Biochemist: The target is a transposon-like protein from Enhygromyxa salina, with this sequence: MADVAAHLVDEVFPEVPVRQWVCSLPWRLRYAMGYDRKLCADVLDAFIVSLRRSLRCRAKAKLGLRSVEDALFGALTFIQRADSSLRLNVHFHCLVLDGVYVRDDEGELRFHSLGAPTREEVTEVARWTHERLGRVLERHGCQRR

The starting minibinder is: MDFEEILKKIFKKYFLKIYKKLSKSGSGFNFTIKQYESKSGTRFLELKLKNDDGEEETFRFYF

Predicted structure:
């Protein structure tokens, strides 16, 4: 049994800091995502890519990395849907490592905590997400208004 | 230990919370696991869990 539930029973592992991120989306988009699973997936991807960019950039600066790609991002998200014939309201709950993993000189993965994002860093994630959403909505034929 | 295994262990308690929520009725439990790479290059494992009452939860491990 290789599923996640079976795997989680077998080992004790040190906890690392995890931070919840909430992506606030306009009601029209949340409604549309209830009826279009491909749109929902692409919207979530836009948010995750923006989060990953932020954490990797912060890690590169703090740790002096050569490339953002040396910083390994991890997150668990779940998509909460309300099954209703009249009112679907899709929300994303993202649990994000509050840091990155980087390989040391011996090839071992080590966690580096980044701490709470600043208000400016949160605003930047929202801005990047919004920019990416513009392209996502255009691909899906959604009106920008 | 590879990075995917580390992530699964870190997030196990959150997965168990979702699992307990969906199994509360004593109903059967269906799930699927797929690995994806999006057009933007985002890699993830997607797990969908659905009970016999039609309640459904989707979650993704990003790495």
């Amino acid at each position: 049994m290789a599923d996640v539930a079976a795997h989680l029973v077998d080992e004790v592992f040190p906890e690392v800091p995890v931070r919840q991120w909430v992506c606030s989306l306009p009601w029209r988009l949340r409604y549309a995502m209830g009826y279009d699973r491909k749109l929902c997936a692409d919207v979530l991807d836009a948010f995750i890519v923006s989060l990953r960019r932020s954490l990797r950039c912060r890690a590169k600066a703090k740790l002096g990395l050569r490339s953002v790609e040396d910083a390994l991002f991890g997150a668990l998200t779940f998509i909460q849907r309300a099954d209703s014939s009249l009112r679907l309201n899709v929300h994303f709950h993202c649990l994000v490592l509050d840091g990155v993993y980087v390989r040391d000189d011996e090839g071992e993965l080590r966690f580096h905590s980044l701490g709470a994002p600043t208000r400016e860093e949160v605003t930047e994630v929202a801005r990047w997400t919004h920019e990416r959403l513009g392209r996502v909505l255009e691909r899906h034929g959604c009106q920008r208004r | 230990m590879d990075f995917e295994e580390i992530l699964k262990k870190i997030f196990k308690k959150y997965f168990l919370k979702i699992y307990k929520k969906l199994s509360k009725s004593g109903s059967g439990f269906n799930f699927t696991i797929k690995q994806y790479e999006s057009k933007s290059g985002t890699r993830f494992l997607e797990l969908k869990l659905k009970n016999d009452d039609g309640e459904e939860e989707t979650f993704r491990f990003y790495f």

Structural biologist: Every structure here is computed, and each effect reflects a prediction model's interface score rather than a measurement.

Biochemist: What does Phe11Lys do in the binder's first helix?

Structural biologist: Phe11 has no assignable contacts, since the starting design cannot be placed reliably on the target. The variant ranks lower. Its placement is also uncertain, leaving no structural explanation.

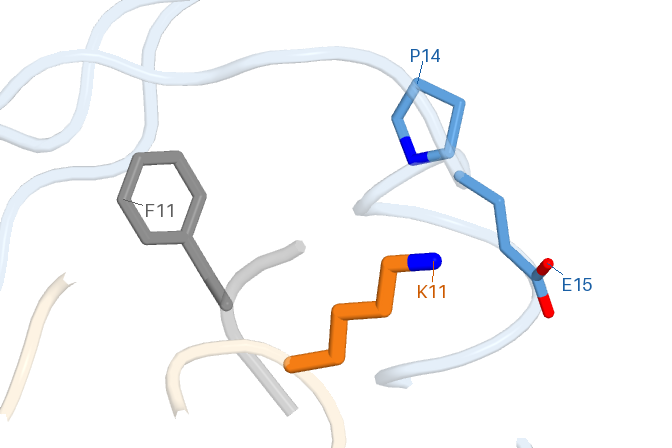
Phe11Lys near target Pro14 and Glu15, with the old binder overlaid on the new pose, the old side chain gray, the new one orange and target residues blue. In every panel, a dashed line is a polar contact in that particular model; some don't hold up in repeat predictions, and the text doesn't count them.

Biochemist: And Lys9Phe, in the same helix?

Structural biologist: Lys9 likewise has no known partner. Computed binding goes down. The pose remains unresolved, and the starting design stays the parent.

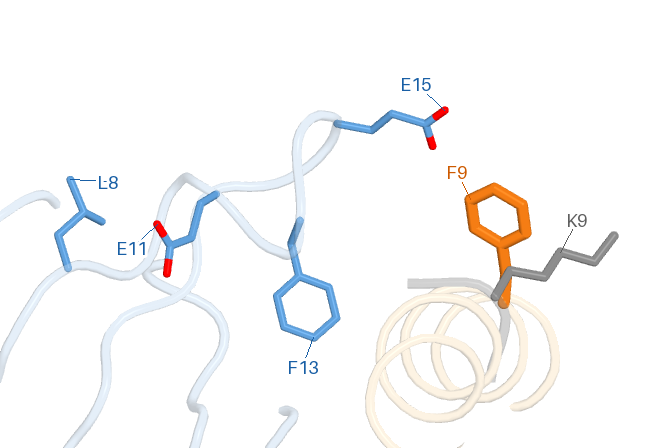
Lys9Phe with target Leu8, Glu11, Phe13 and Glu15.

Biochemist: What about Ile10Val + Glu56Val + Arg60Glu?

Structural biologist: Ile10 is in the helix and the others in the third strand, all without dependable contacts. This variant is inferior by the score. No reliable pose emerges, and the changes cannot be judged separately.

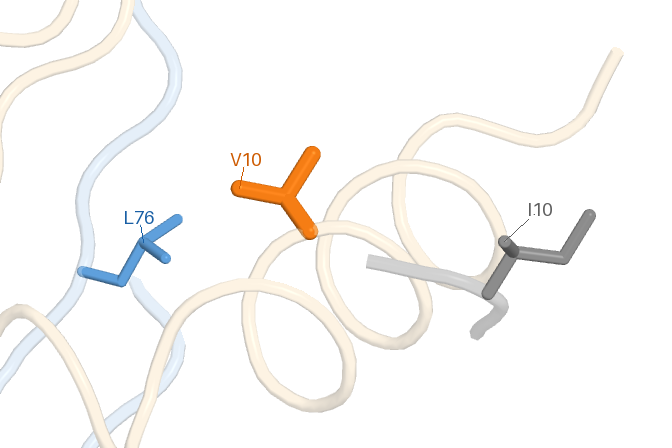
Ile10Val near target Leu76, with the old binder overlaid on the new pose.

Biochemist: How does Phe15Tyr fare?

Structural biologist: Phe15, another helix residue, has no established contacts either. The variant ranks higher and becomes the parent. The binder now has a credible pose, with Tyr15 grazing target Leu76, though so light a touch hardly explains the gain.

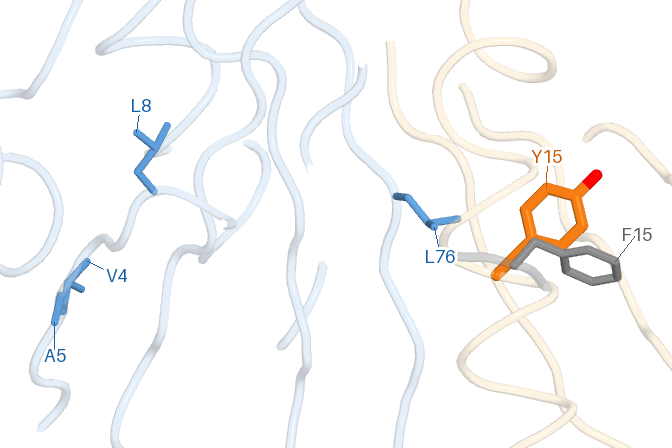
Phe15Tyr with target Val4, Ala5, Leu8 and Leu76.

Biochemist: What happens with Tyr62Trp, in the third strand?

Structural biologist: Tyr62 rests against target Leu44, Ile48 and Thr77, and its backbone hydrogen bonds to that of target Ala75. The change is expected to help, and it is kept. Trp62 preserves those contacts, adds packing against Ala75 and hydrogen bonds to Thr77. Its larger ring probably fills this mostly nonpolar patch between the target's helix and strand more completely.

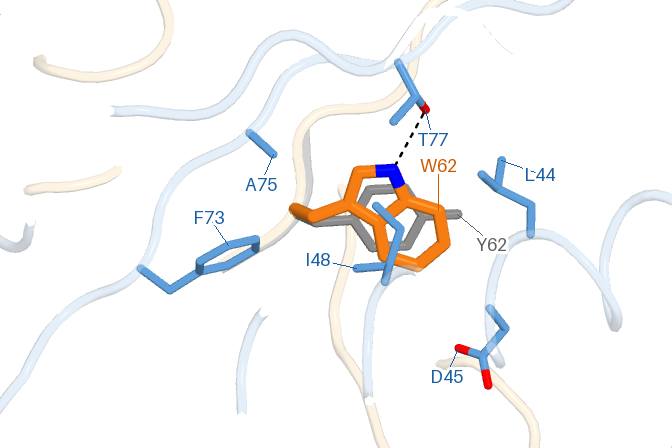
Tyr62Trp with target Leu44, Ile48, Ala75 and Thr77.

Biochemist: And Phe31Leu, in the first strand?

Structural biologist: Phe31 makes no lasting contact with the target. The variant is expected to be a weaker binder. Leu31 makes none either, so any cost may lie in the binder's own packing.

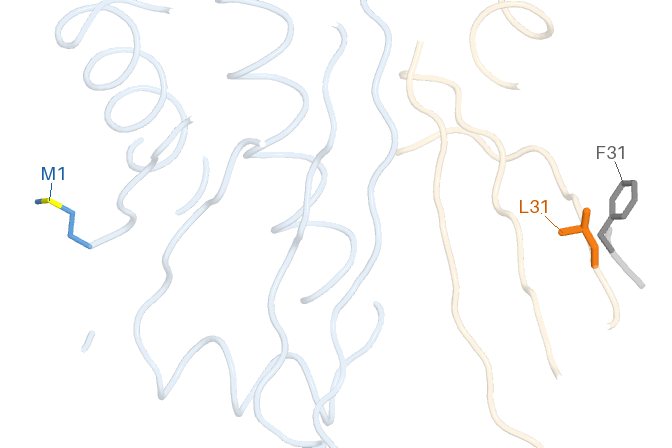
Phe31Leu near target Met1.

Biochemist: What does Thr42Ile do in the second strand?

Structural biologist: Thr42 only brushes Asp45, Val49 and Arg52 on a target helix. Computed binding goes up, so this is the new parent. Ile42 sits against target Ile48, Val49 and Arg52, and binder Ser40 gains a backbone hydrogen bond to target Asp45. A larger, nonpolar side chain seems to suit this surface, even though binder Lys39 now approaches the like charge of target Lys38.

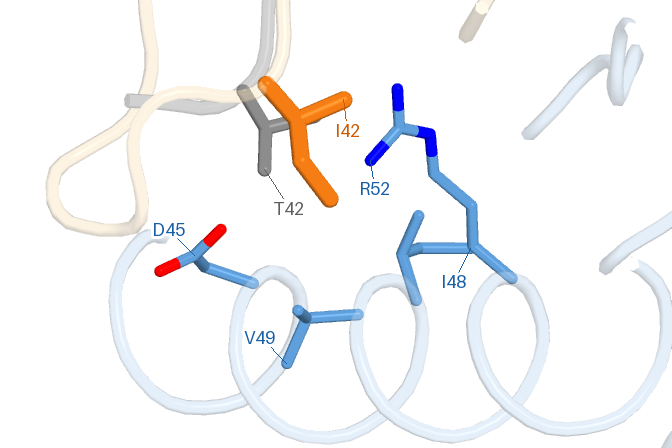
Thr42Ile with target Asp45, Ile48, Val49 and Arg52.

Biochemist: What about Tyr14Phe, in the helix?

Structural biologist: Tyr14 leans on target Leu95. The variant ranks far lower. Phe14 touches target Leu76 as well as Leu95, and binder Lys39 forms a salt bridge with target Asp42, but binder Ile18 loses target Phe78. The hydroxyl evidently matters, perhaps for seating the helix, although the contacts do not fully explain the drop.

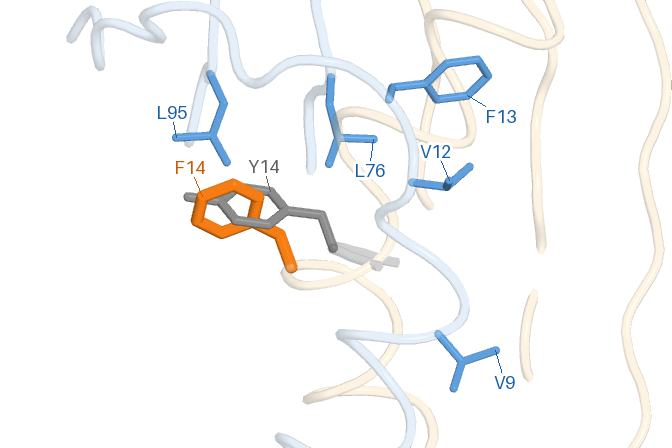
Tyr14Phe with target Val9, Val12, Leu76 and Leu95.

Biochemist: How does Ile18Leu + Phe59Tyr + Phe61Ile compare?

Structural biologist: Helix residue Ile18 touches target Phe78. In the third strand, Phe59 covers target Leu76 and Phe78, and Phe61 meets Leu76. The ranking is essentially unchanged, so the parent stays. Tyr59 keeps both partners, Leu18 has no persistent contact, and Ile61 skims target Ala75 and Leu76. The contacts that loosen may be dispensable, or the effects may cancel.

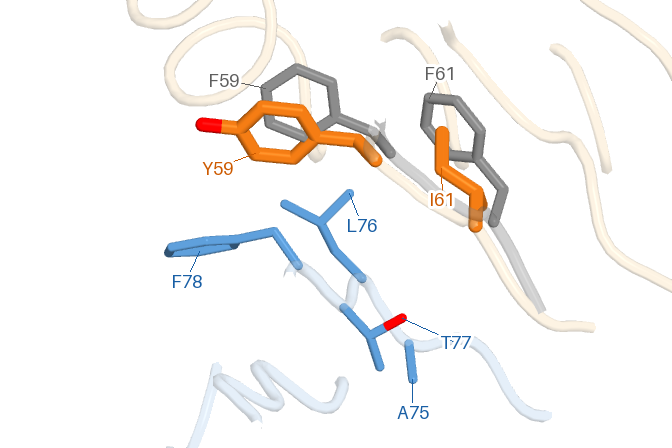
Phe59Tyr and Phe61Ile with target Ala75, Leu76, Thr77 and Phe78.

Biochemist: And Met1Asn + Phe11Ser + Arg60His?

Structural biologist: Met1, at the binder's tip, grazes target Leu109. Phe11 nestles among target Val18, Gly74, Ala75, Leu76, Leu95 and Leu97, while Arg60 pairs its backbone with target Thr77. This variant is far inferior by the score. His60 keeps the pairing and reaches target Leu44, but Asn1 and Ser11 have no stable contacts. The pose shifts, and binder Phe3 leaves target Leu72, Phe73 and Tyr101. Putting small, polar serine at a hydrophobic anchor is the likeliest cause, though it is not isolated here.

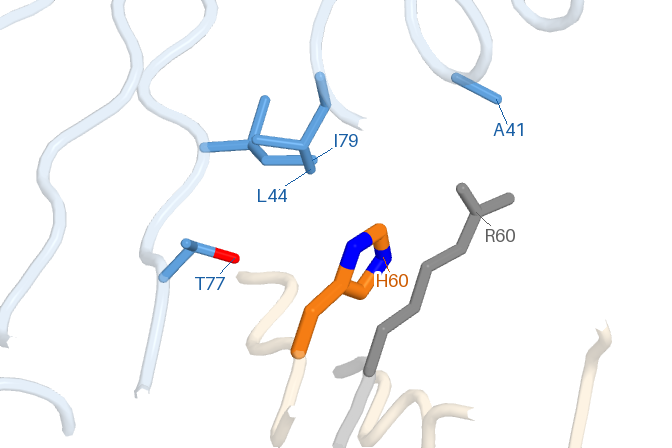
Arg60His with target Ala41, Leu44, Thr77 and Ile79.

Biochemist: What comes of Tyr14Arg + Arg60Lys + Trp62Phe?

Structural biologist: The parent's residues contact target Leu95, the Thr77 backbone and the patch around Leu44 and Ile48, respectively. Computed binding falls sharply. The binder can no longer be placed reliably. A charge beside Leu95 and a smaller ring at binder position 62 could each contribute.

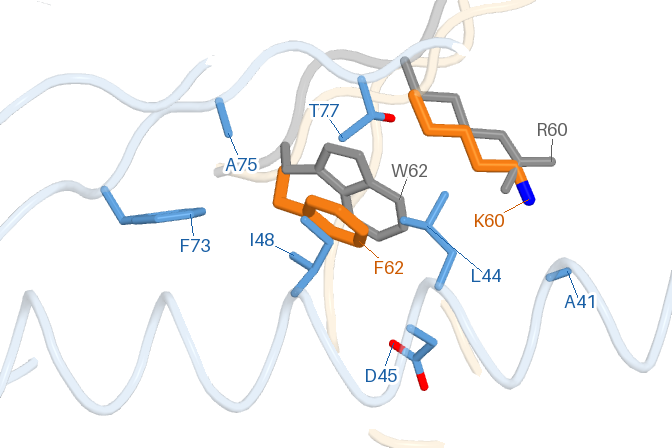
Trp62Phe and Arg60Lys near target Leu44, Ile48, Ala75 and Thr77, with the variant overlaid on the earlier pose.

Biochemist: What about Tyr14Phe + Glu57Phe + Phe63Tyr?

Structural biologist: Tyr14 has its contact with target Leu95, Glu57 in the third strand brushes target Phe78 and Ile79, and terminal Phe63 makes a backbone hydrogen bond to target Arg52. The variant is expected to be a much weaker binder. In a shifted pose, Phe14 moves to target Leu8, Val9 and Val12, Phe57 meets target Met1, Ala2 and Gln80, and Tyr63 skims target Phe73. Binder Ile6 and Leu7 lose packing. Tyr14Phe is costly alone, so it may account for much of this.

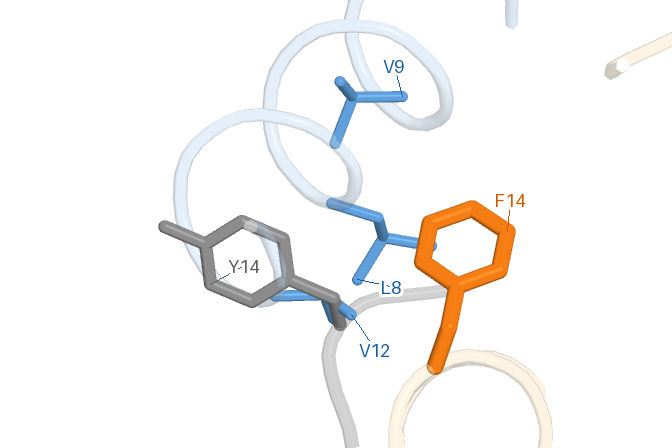
Tyr14Phe near target Leu8, Val9 and Val12, with the old binder overlaid on the new pose.

Biochemist: How does Phe11Ile fare?

Structural biologist: Phe11 occupies the hydrophobic site around target Leu76 and Leu97. The change is expected to hurt badly. Ile11 holds no steady contact, binder Leu7 loses target Gly74 and Leu97, and binder Ile10 loses target Val16. Being nonpolar is apparently not enough: a shorter, branched side chain probably cannot replace the flat ring.

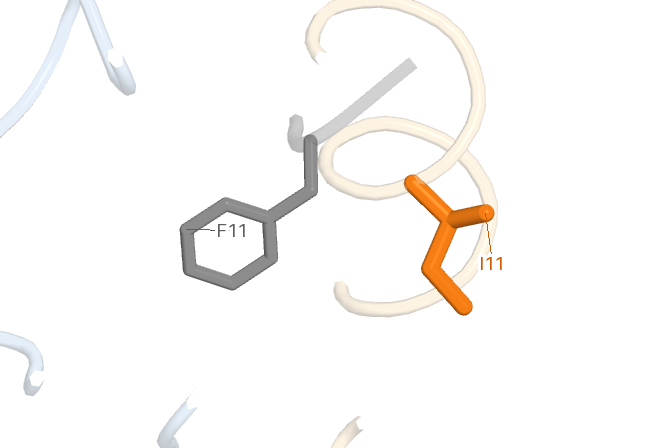
Phe11Ile, with the old binder overlaid on the new pose and no target residue near enough to draw.

Biochemist: And Ser40Ala + Phe59Leu + Arg60His?

Structural biologist: Ser40, in a loop, hydrogen bonds to target Asp45 and Arg132 and touches Val49. Phe59 covers target Leu76 and Phe78, and Arg60 pairs with target Thr77. The variant ranks much lower. Ala40 keeps the backbone bond to Asp45 but loses the side-chain bonds. Leu59 and His60 retain their partners, while binder Ile18 slips off Phe78. The missing hydroxyl is a plausible cause, but the other changes may share the blame.

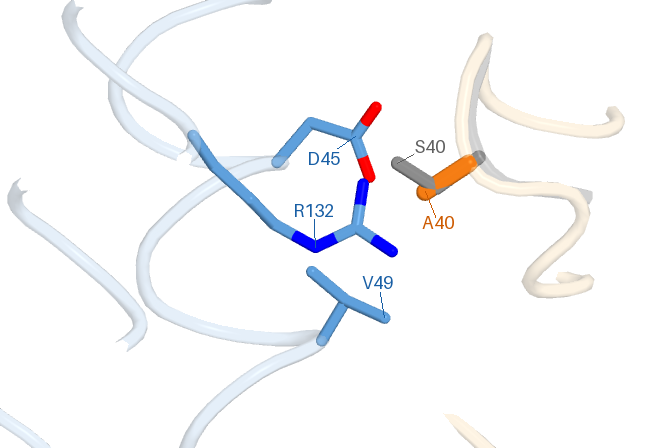
Ser40Ala with target Asp45, Val49 and Arg132.

Biochemist: What does Met1Ala + Ile42Leu + Phe61Tyr do?

Structural biologist: Met1 grazes target Leu109, Ile42 lies on target Ile48, Val49 and Arg52, and Phe61 touches target Leu76. Computed binding drops steeply. Yet Leu42 and Tyr61 keep those partners, Ala1 gives up only a light touch, and salt bridges form with target Asp42 and Arg103. The contacts do not explain this result.

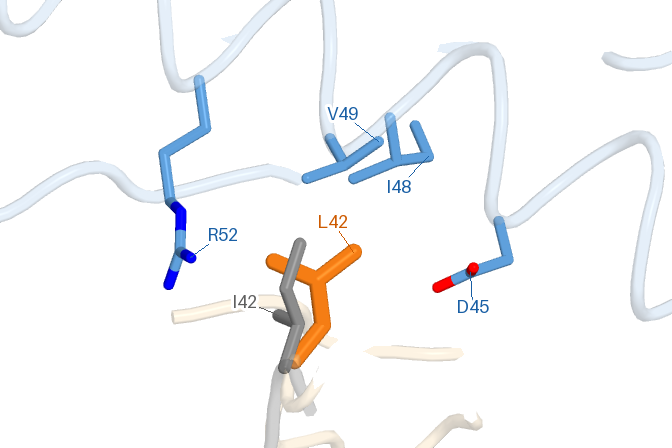
Ile42Leu with target Asp45, Ile48, Val49 and Arg52.

Biochemist: What about Ile10Trp?

Structural biologist: Ile10 fits against target Val16, Leu97 and Tyr101. The variant is greatly inferior by the score. Trp10 keeps Leu97 but otherwise turns to target Ala75 and Leu76, while binder Phe11 loses target Val18 and Ala75, and binder Leu7 loses target Gly74. The bulky ring seems to crowd its neighbors out of place.

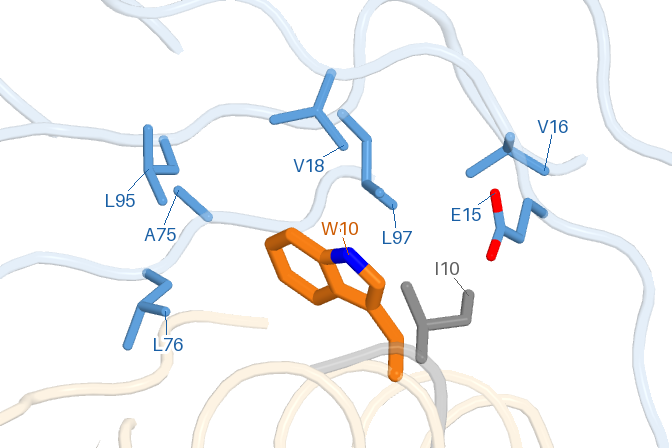
Ile10Trp with target Val16, Val18, Ala75, Leu76 and Leu97.

Biochemist: And Ile18Leu + Arg60Lys + Phe61Ile?

Structural biologist: These residues meet target Phe78, Thr77 and Leu76, respectively. The variant is expected to be a stronger binder, and all three changes are carried forward. Leu18 stays on Phe78, now joined by binder Leu22. Lys60 keeps the backbone pairing, and Ile61 skims target Ala75 and Leu76. Better coverage of Phe78 may outweigh the loss of binder Phe11's contact with target Val18 and binder Phe63's bond to target Arg52. The earlier variant with Leu18 and Ile61 only ties, so having Lys60, retaining Phe59, or both seems to matter.

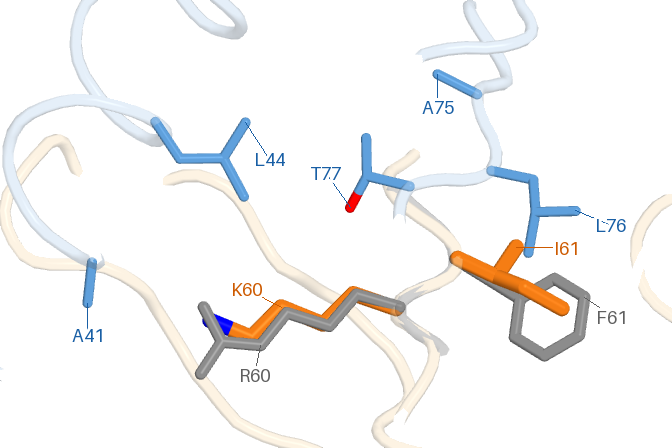
Arg60Lys and Phe61Ile with target Leu44, Ala75, Leu76 and Thr77.

Biochemist: How does Ile42Leu do on this parent?

Structural biologist: Ile42 still rests on target Ile48, Val49 and Arg52. The two designs rank about level, and the parent stays. Leu42 makes the same contacts, suggesting that either shape fits. That points toward Met1Ala or Phe61Tyr in the earlier drop, although the parent differs.

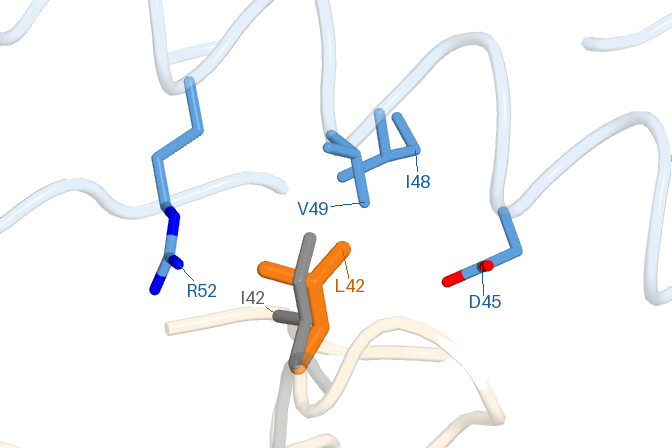
Ile42Leu on the updated parent, with target Asp45, Ile48, Val49 and Arg52.

Biochemist: Which design is best overall?

Structural biologist: The one carrying Phe15Tyr + Ile18Leu + Thr42Ile + Arg60Lys + Phe61Ile + Tyr62Trp. It ranks far above the start and has a confidently predicted interface. Its sequence is: MDFEEILKKIFKKYYLKLYKKLSKSGSGFNFTIKQYESKSGIRFLELKLKNDDGEEETFKIWF

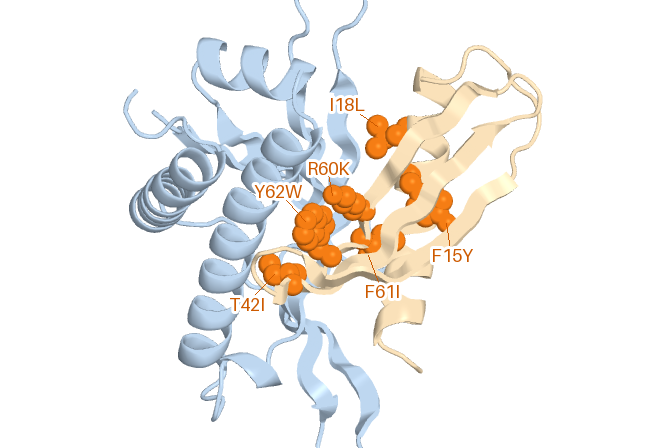
The final complex, with the target pale blue, the binder pale orange and side chains that differ from the start as orange spheres.

Biochemist: So what does this target want from a binder?

Structural biologist: The predictions favor a helix with a hydrophobic face, in which binder Phe3, Ile6, Leu7, Ile10 and Phe11 cover the surface around target Gly74, Leu97, Tyr101 and Leu109. They favor phenylalanine at binder position 11, a modest aliphatic side chain at 10, and tyrosine at 14 and 15. In the final model, Tyr14 hydrogen bonds to target Asp10, a possible clue to its hydroxyl's value. Binder Leu18, Leu22 and Phe59 gather around target Phe78.

Alongside, they favor a strand whose backbone pairs with target Ala75 and Thr77, with tryptophan at binder position 62 reaching target Leu44 and Ile48. Binder position 42 suits isoleucine or leucine against target Ile48 and Val49, and Ser40 probably helps by hydrogen bonding to target Asp45.

On the binder, they argue against replacing the ring at 11, putting tryptophan at 10, removing the hydroxyl at 14, or trimming Phe31 just because it lies outside the interface. New salt bridges at the margins do not appear to rescue a disturbed hydrophobic center.